# Nanobody mutations against a ribonuclease P protein

The target was the ribonuclease P protein component from Adlercreutzia.

Target sequence: METIKSNAEISKIFKEGKKSSNKYITVIIFPKNLEELSLNADFEHGLNGRVAFIAGRKNGNACWRNRAKRRLRELTKQFNGPWSGYDVLLVAKHSLTEANYSKVSSTIKNTLQELGLVEPGAE

Starting nanobody, numbered sequentially along the chain: QVQLVESGGGLVQPGGSLRLSCAASRSISRSFILGWYRQAPGKERESVASHIHDDMTEYADSVKGRFTISRDNAKNTVYLQMNSLKPEDTAVYYCTTFSTVKSEFSWGQGTQVTVSS

Modelled complex:
């Protein structure tokens, strides 16, 4: 799973990205640089998605933060992330780790659909 | 696969305007990144404008402030409004879609834009 590594890139996505929230997470998407798009297949790798999992200290201790990031990784895998064409921040809220995975999953699916990361009717 | 048909190209004088249209064969969902590319004779194809969501657009530096990309989901149509046209804008313009779910591009056939006296 490819991750966003630069703090500068993460800050830009927080400032400029399109956000959608539910009670478990905030999802922030930012399009990859499309000027690198070309006719050859090698530029399709430049459209491979990246993710960052954010679990802030204000929402819980180190144990909670590790559980939250693990659940975000599981959800990302379930919904076929990272998502081509986007850098995506997944920002955990405290409730992410407290609810049943099935309930969290179905709620997050709706948020991802709203952002165009999941097609309607997909698992 | 999305089929795309461009229209609205033509001959225009410097300083003039044109509106390109791109009709899509199916509904254009939020899972598509929409774009306009152009290719001038003897040059490589370049990105002109991209439309990702209702409020996320990007433009090549050479066209910023002059070109506007938009979409009409009810008509399954993508537009490129081109103002203050220059001879350097002469090219074949291609409409594109990228499916983020399928990781696939679709391209139109292109429409010629010629800016000349």
């Amino acid at each position: 799973m490819e991750t966003i590594k630069s703090n500068a890139e993460i800050s830009k996505i927080f400032k400029e990205g399109k956000k959608s929230s539910n009670k478990y997470i905030t999802v922030i998407i930012f399009p990859k640089n499309l000027e690198e798009l070309s006719l050859n297949a090698d530029f399709e790798h430049g459209l491979n998605g990246r993710v960052a999992f954010i679990a802030g200290r204000k929402n819980g201790n180190a144990c909670w933060r590790n559980r939250a990031k693990r659940r975000l990784r599981e959800l990302t895998k379930q919904f076929n992330g990272p998502w081509s064409g986007y850098d995506v921040l997944l920002v955990a809220k405290h409730s992410l780790t407290e609810a049943n995975y099935s309930k969290v999953s179905s709620t997050i699916k709706n948020t991802l659909q709203e952002l165009g990361l999941v097609e309607p009717g997909a698992e | 696969q999305v089929q795309l048909v461009e229209s609205g190209g033509g001959l225009v004088q410097p300083g003039g305007s044109l509106r390109l249209s791109c009709a899509a064969s199916r509904s254009i969902s939020r899972s598509f990144i929409l774009g306009w590319y152009r290719q001038a004779p003897g040059k490589e194809r370049e990105s002109v404008a991209s439309h990702i969501h209702d409020d996320m657009t990007e433009y090549a530096d050479s066209v910023k402030g002059r070109f506007t990309i938009s979409r009409d989901n009810a008509k399954n149509t993508v537009y490129l409004q081109m103002n203050s046209l220059k001879p350097e804008d002469t090219a074949v313009y291609y409409c594109t879609t990228f499916s983020t779910v399928k990781s696939e591009f679709s391209w139109g056939q292109g429409t010629q834009v010629t800016v000349s006296s």

All structures and outcomes described here were predicted by a model, and none was measured in an experiment.

## CDR2 and neighbouring CDR1

The first step was E58->R in the binder's CDR2, where the glutamate had only grazed target P31. By the model, the mutant was more likely to bind, and it became the incumbent, the design on which further mutations were made. The arginine lay against target F30, P31 and E35 and hydrogen-bonded to the P31 backbone. Binder H53 left target I29 and bonded to the backbone of target E114. Arginine's reach and hydrogen-bond donors probably suited a patch offering a backbone carbonyl and an acidic side chain.

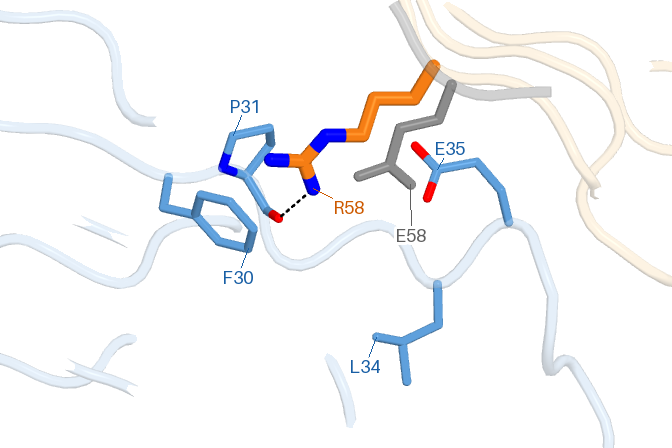
E58->R is shown with the old side chain in gray, the new one in orange, and target F30, P31, L34 and E35 in blue. Dashes in these pictures mark polar contacts in a single prediction; the text follows the consensus of the predictions, so the two can differ.

Next came L34->V, at a binder CDR1 position with no lasting target contact. The predicted chance of binding hardly moved, and the incumbent stayed. Valine did not reach the target either, which may explain the indifference. Elsewhere, binder T100 picked up target W83 and binder I33 lost target G85.

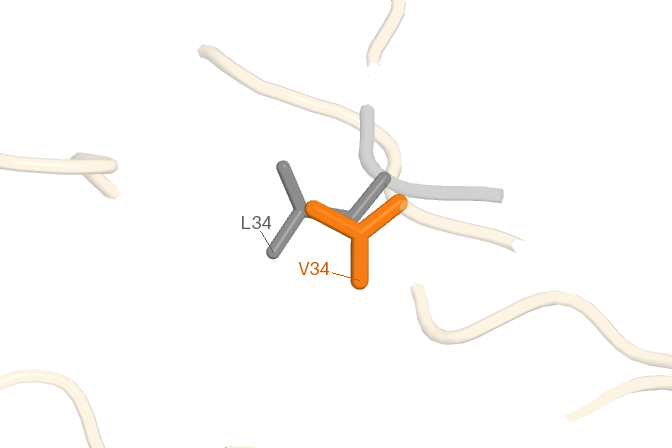
The binder's L34->V is shown, with no target residue near enough to draw.

I52->F enlarged a CDR2 residue that had rested on target P31 and Y86. The model judged this design less likely to bind, so it was dropped. Phenylalanine kept both partners and added target L34, while binder H53, M56 and R58 also gained contacts. Those gains did not explain the decline.

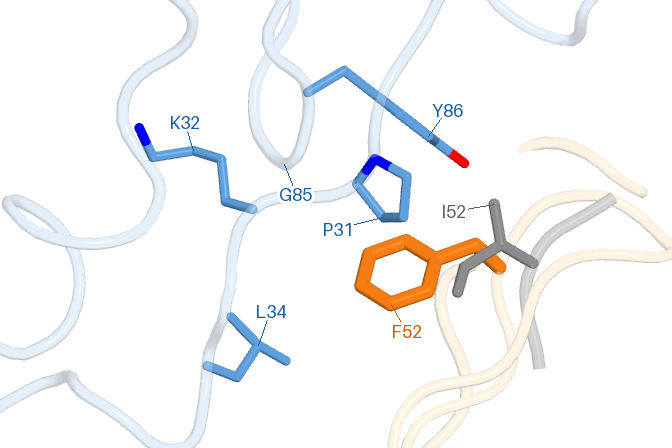
I52->F is shown among target P31, K32, L34, G85 and Y86.

## CDR3 near target L47 and S84

F98->Y added a hydroxyl to a CDR3 ring lying against target L47 and S84. Binding was about as likely as before in the model, and F98 was retained. The tyrosine kept those contacts, touched target G46, and hydrogen-bonded to target S84 and the L47 backbone. Binder framework residue Y37 also engaged target L37. The new bonds may only have repaid the cost of taking polar groups out of water.

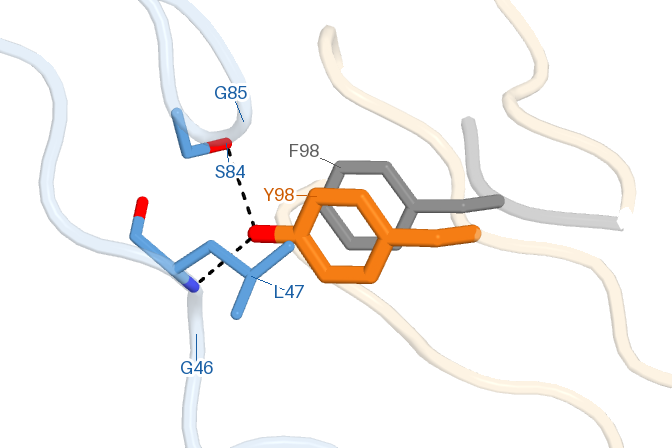
F98->Y is shown beside target G46, L47, S84 and G85.

Further along CDR3, F105->W replaced a ring that touched target F43 and L47. The model found the variant neither more nor less likely to bind, leaving the incumbent in place. Tryptophan met the same two residues, so its extra bulk apparently found nothing more to hold.

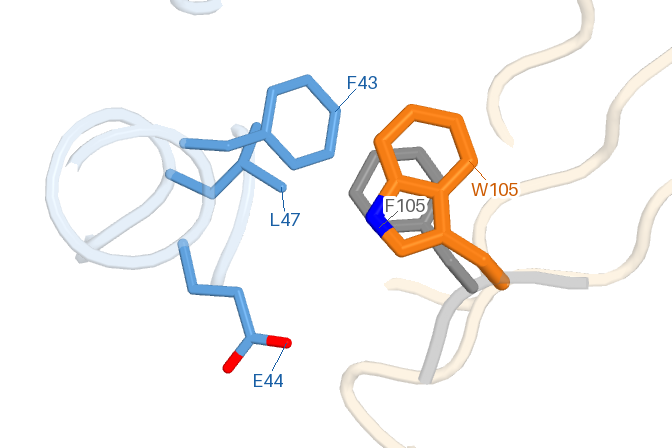
F105->W is shown with target F43, E44 and L47.

T100->V exchanged a hydroxyl for a methyl group on a CDR3 residue in contact with target S84 and Y86. This design was more likely to bind, by the model, and took over as incumbent, carrying R58 and V100. Valine kept only the Y86 contact. No new partner accounted for the gain, but a nonpolar side chain of the same shape plausibly sat better against the aromatic ring.

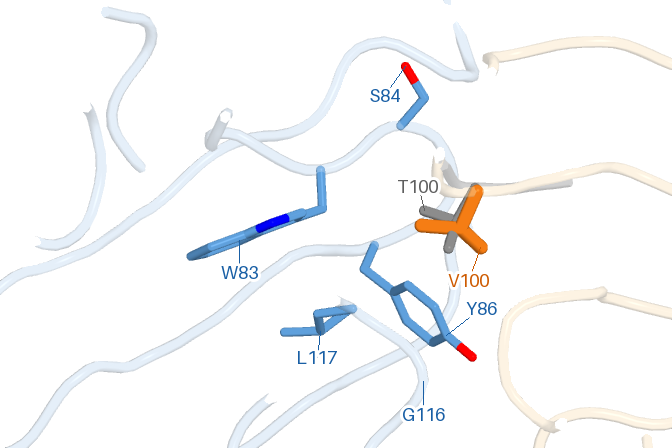
T100->V is shown among target W83, S84, Y86, G116 and L117.

## The three loops around target K18, S84 and E114

H53->Y altered a CDR2 histidine that touched target K18 and L115 and hydrogen-bonded to the E114 backbone. The result was less likely to bind in the model and was set aside. The nanobody adopted a different pose, with the tyrosine bonded to target K12 and lying against K12, E16, F30 and L34. The shift suggested that the larger ring was not easily accommodated with these neighbours.

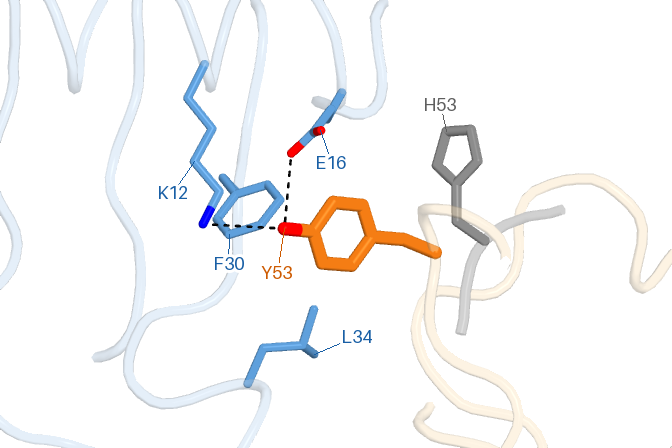
H53->Y is shown with target K12, E16, F30 and L34, the old binder laid onto the new pose.

F98->Y was then tried with V100 present, the phenylalanine still resting on target L47 and S84. The modelled likelihood of binding was essentially unchanged, and the mutation was not kept. Tyrosine held both contacts and hydrogen-bonded to S84, as did the backbone of binder V100. Extra polar bonds here again seemed to bring little net benefit.

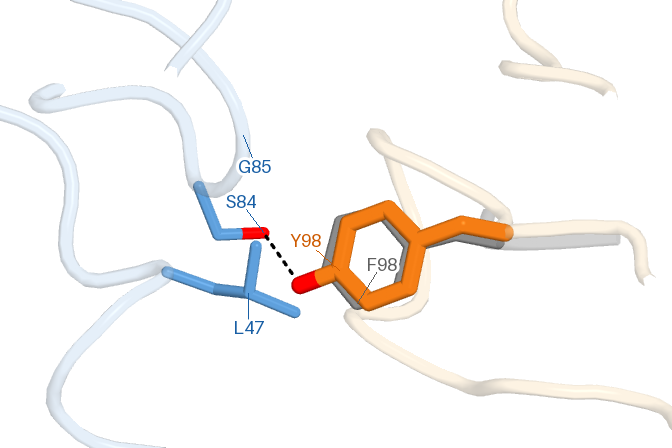
F98->Y is shown next to target L47, S84 and G85.

The following step combined H53->Y/F105->L. The histidine had contacted target K18, L115 and the E114 backbone, and the phenylalanine target F43 and L47. According to the model, the pair made binding less likely, and the incumbent stood. Y53 lay against target K18, I29 and L115 and bonded to the L115 backbone, while L105 reached only target F43. Binder I33, Y37 and S50 gained contact with target L34, but binder D55 lost its salt bridge to target K18. The lost bridge or the reduced CDR3 packing may have mattered, though neither mutation could be singled out.

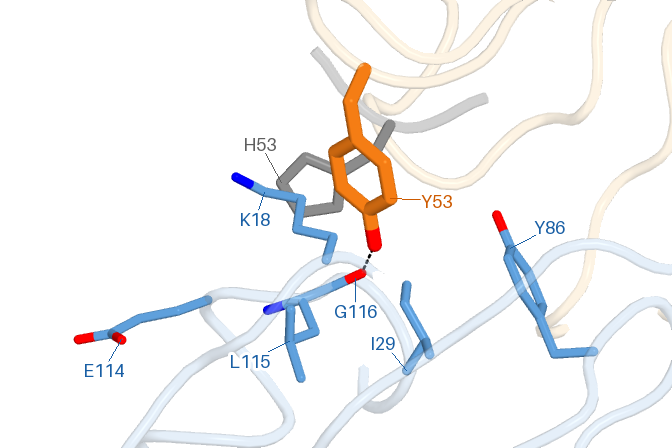
H53->Y is shown among target K18, I29, Y86, E114, L115 and G116.

In CDR1, R30->K replaced an arginine that hydrogen-bonded to the backbone of target E114. The model rated the two designs about equally likely to bind, so arginine stayed. Lysine merely brushed target Q113, E114 and G116, while binder Y37 gained target S38 and binder R58 gained target L34. The lost bond was probably minor, or offset by these additions.

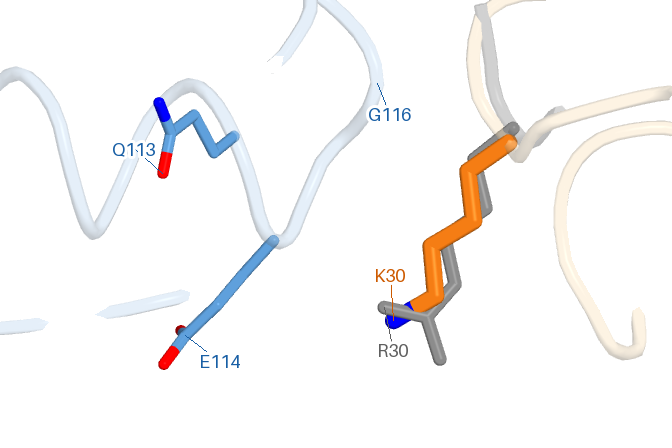
R30->K is shown near target Q113, E114 and G116.

## CDR2 and CDR3 along target P31 to F43

I52->F/H53->Y changed two adjacent CDR2 residues. The isoleucine had sat on target P31 and Y86, and the histidine on target K18 and L115, with a bond to the E114 backbone. Together the mutations made the nanobody more likely to bind, by the model, and both entered the incumbent.

F52 added target L37 to the old partners, while Y53 touched target L115 and used its own backbone to bond to target Y86. Binder R30 met target G116, and framework residues Y37 and S47 engaged the target's L37 backbone and L34 respectively. The salt bridge from binder D55 to target K18 was lost, so it was evidently dispensable here. Each mutation had been unfavourable without the other, which suggested that the two rings settled the loop jointly, although I52->F alone had been tried before V100 was present.

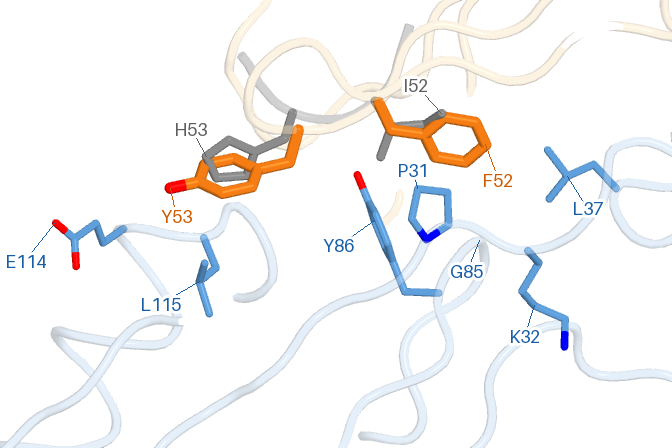
I52->F/H53->Y is shown with target P31, K32, L37, G85, Y86, E114 and L115.

F105->L was next made alone, in an incumbent whose F105 now leaned on target L39. Predicted binding became far less likely, and the mutation was discarded. Leucine touched target F43 instead. Binder R58 gained target N33, but binder R30, S47 and F52 lost target G116, L34 and L37 respectively. In this background, the ring may have helped to seat distant parts of the interface.

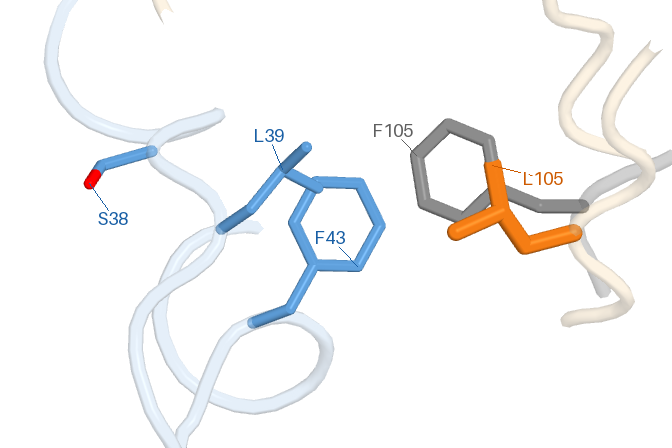
F105->L is shown beside target S38, L39 and F43.

F52->P removed the CDR2 ring that spanned target P31, L37 and Y86. The model made this variant less likely to bind, and F52 remained. Proline held P31 and Y86 but did not reach L37, and binder Y37 lost its bond to that residue's backbone. Binder R30 and R58 also shed contacts, although Y37 found target L39 and binder M56 found target I29. Proline's short reach and constrained backbone probably disturbed the arrangement formed around F52 and Y53.

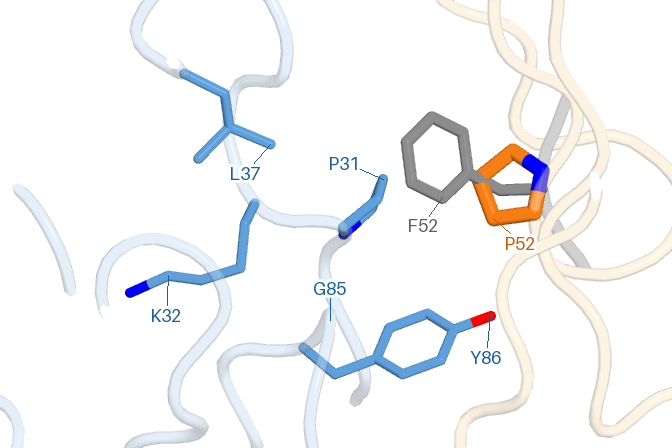
F52->P is shown among target P31, K32, L37, G85 and Y86.

F52->L/F105->L replaced two binder rings, the first lying on target P31, L37 and Y86 and the second on target L39. The double mutant was far less likely to bind in the model's estimate and was not carried forward. It could not be placed reliably on the target, so no new contacts could be read. F105->L alone had already caused a large drop, leaving the share of L52 unknown.

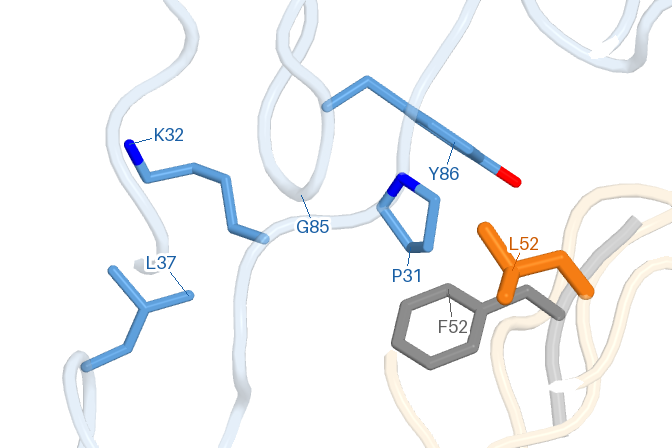
F52->L is shown with target P31, K32, L37, G85 and Y86.

R30->M/R58->H exchanged two binder arginines. R30 had touched target G116, while R58 had lain along target F30, P31 and L34 and bonded to the P31 backbone. By the model, binding was far less likely, and both arginines were kept. Methionine only skimmed G116, and histidine made no lasting contact. Binder Y37 and F52 also let go of target L37, and binder S47 of target L34. Losing the R58 contacts was a plausible cause, consistent with the first step, but the two mutations were not separated.

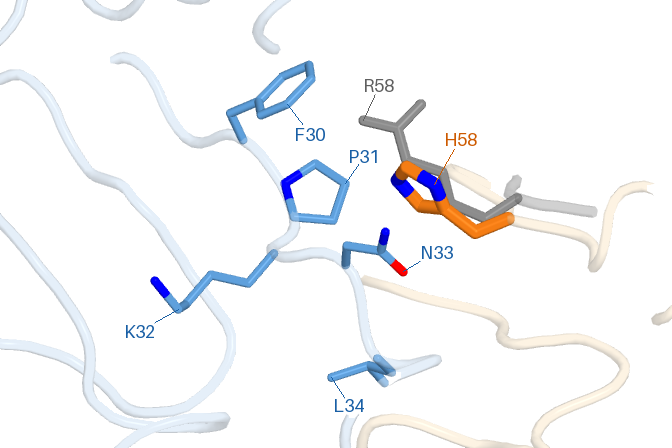
R58->H is shown alongside target F30, P31, K32, N33 and L34.

S99->N/F105->L changed two CDR3 residues, a serine with no stable target contact and the phenylalanine resting on target L39. The model found this design more likely to bind, and it became the incumbent. N99 just reached target E119, and L105 lay against target F43. Binder Y53 gained packing with target I29 and Y86, and binder S31 moved its hydrogen bond from target E119 to the G116 backbone. Binder V100 left target Y86, and binder S103 lost its bond to target S84.

Because F105->L alone had fared so poorly on the same incumbent, the difference lay with N99. Its faint contact hardly explained this, so it may have acted through the shape of CDR3. It was never tried alongside F105.

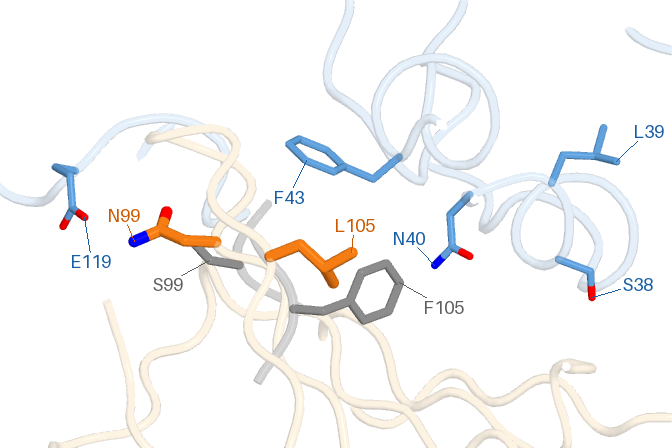
S99->N/F105->L is shown with target S38, L39, N40, F43 and E119.

## The whole interface

The best design overall carried I52->F/H53->Y/E58->R/S99->N/T100->V/F105->L. By the model, it was far more likely to bind than the starting nanobody, and its interface was predicted with confidence.

Final sequence: QVQLVESGGGLVQPGGSLRLSCAASRSISRSFILGWYRQAPGKERESVASHFYDDMTRYADSVKGRFTISRDNAKNTVYLQMNSLKPEDTAVYYCTTFNVVKSELSWGQGTQVTVSS

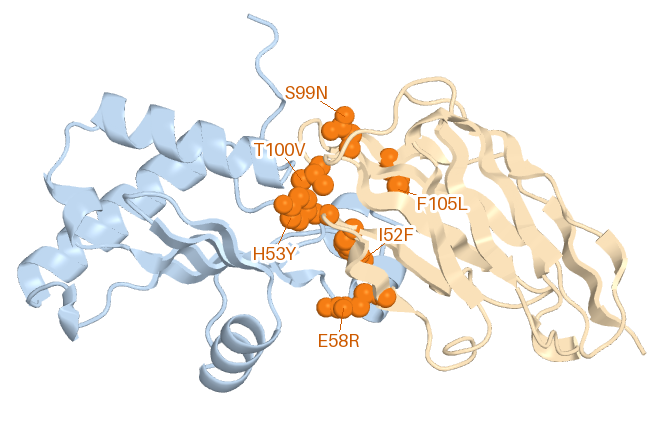
The final complex is shown with the target in pale blue, the binder in pale orange, and the side chains that differ from the start as orange spheres.

In CDR2, the predictions favored arginine at binder position 58, long enough to lie across target P31 and L34 and donate a hydrogen bond to the P31 backbone. They favored aromatic F52 and Y53 as a pair, covering the largely hydrophobic surface of target I29, P31, L37, Y86 and L115. Beside them, binder D54 supplied a salt bridge to target K18. Binder R30 and S31 met target G116, I33 met target G85 and Y86, and framework Y37 and S47 held target L37 and L34.

In CDR3, the predictions favored nonpolar valine over threonine at position 100, which ended against target W83. Phenylalanine sufficed at 98, on target L47 and S84. Position 105 accepted either aromatic ring tried, but leucine was favored only together with N99.

The changes to avoid, by the same predictions, were introducing just one of F52 and Y53, placing proline at 52, replacing R30 and R58 together, and shrinking 105 to leucine while 99 remained serine. Extra hydrogen bonds at 98 and extra bulk at 105 brought no predicted gain.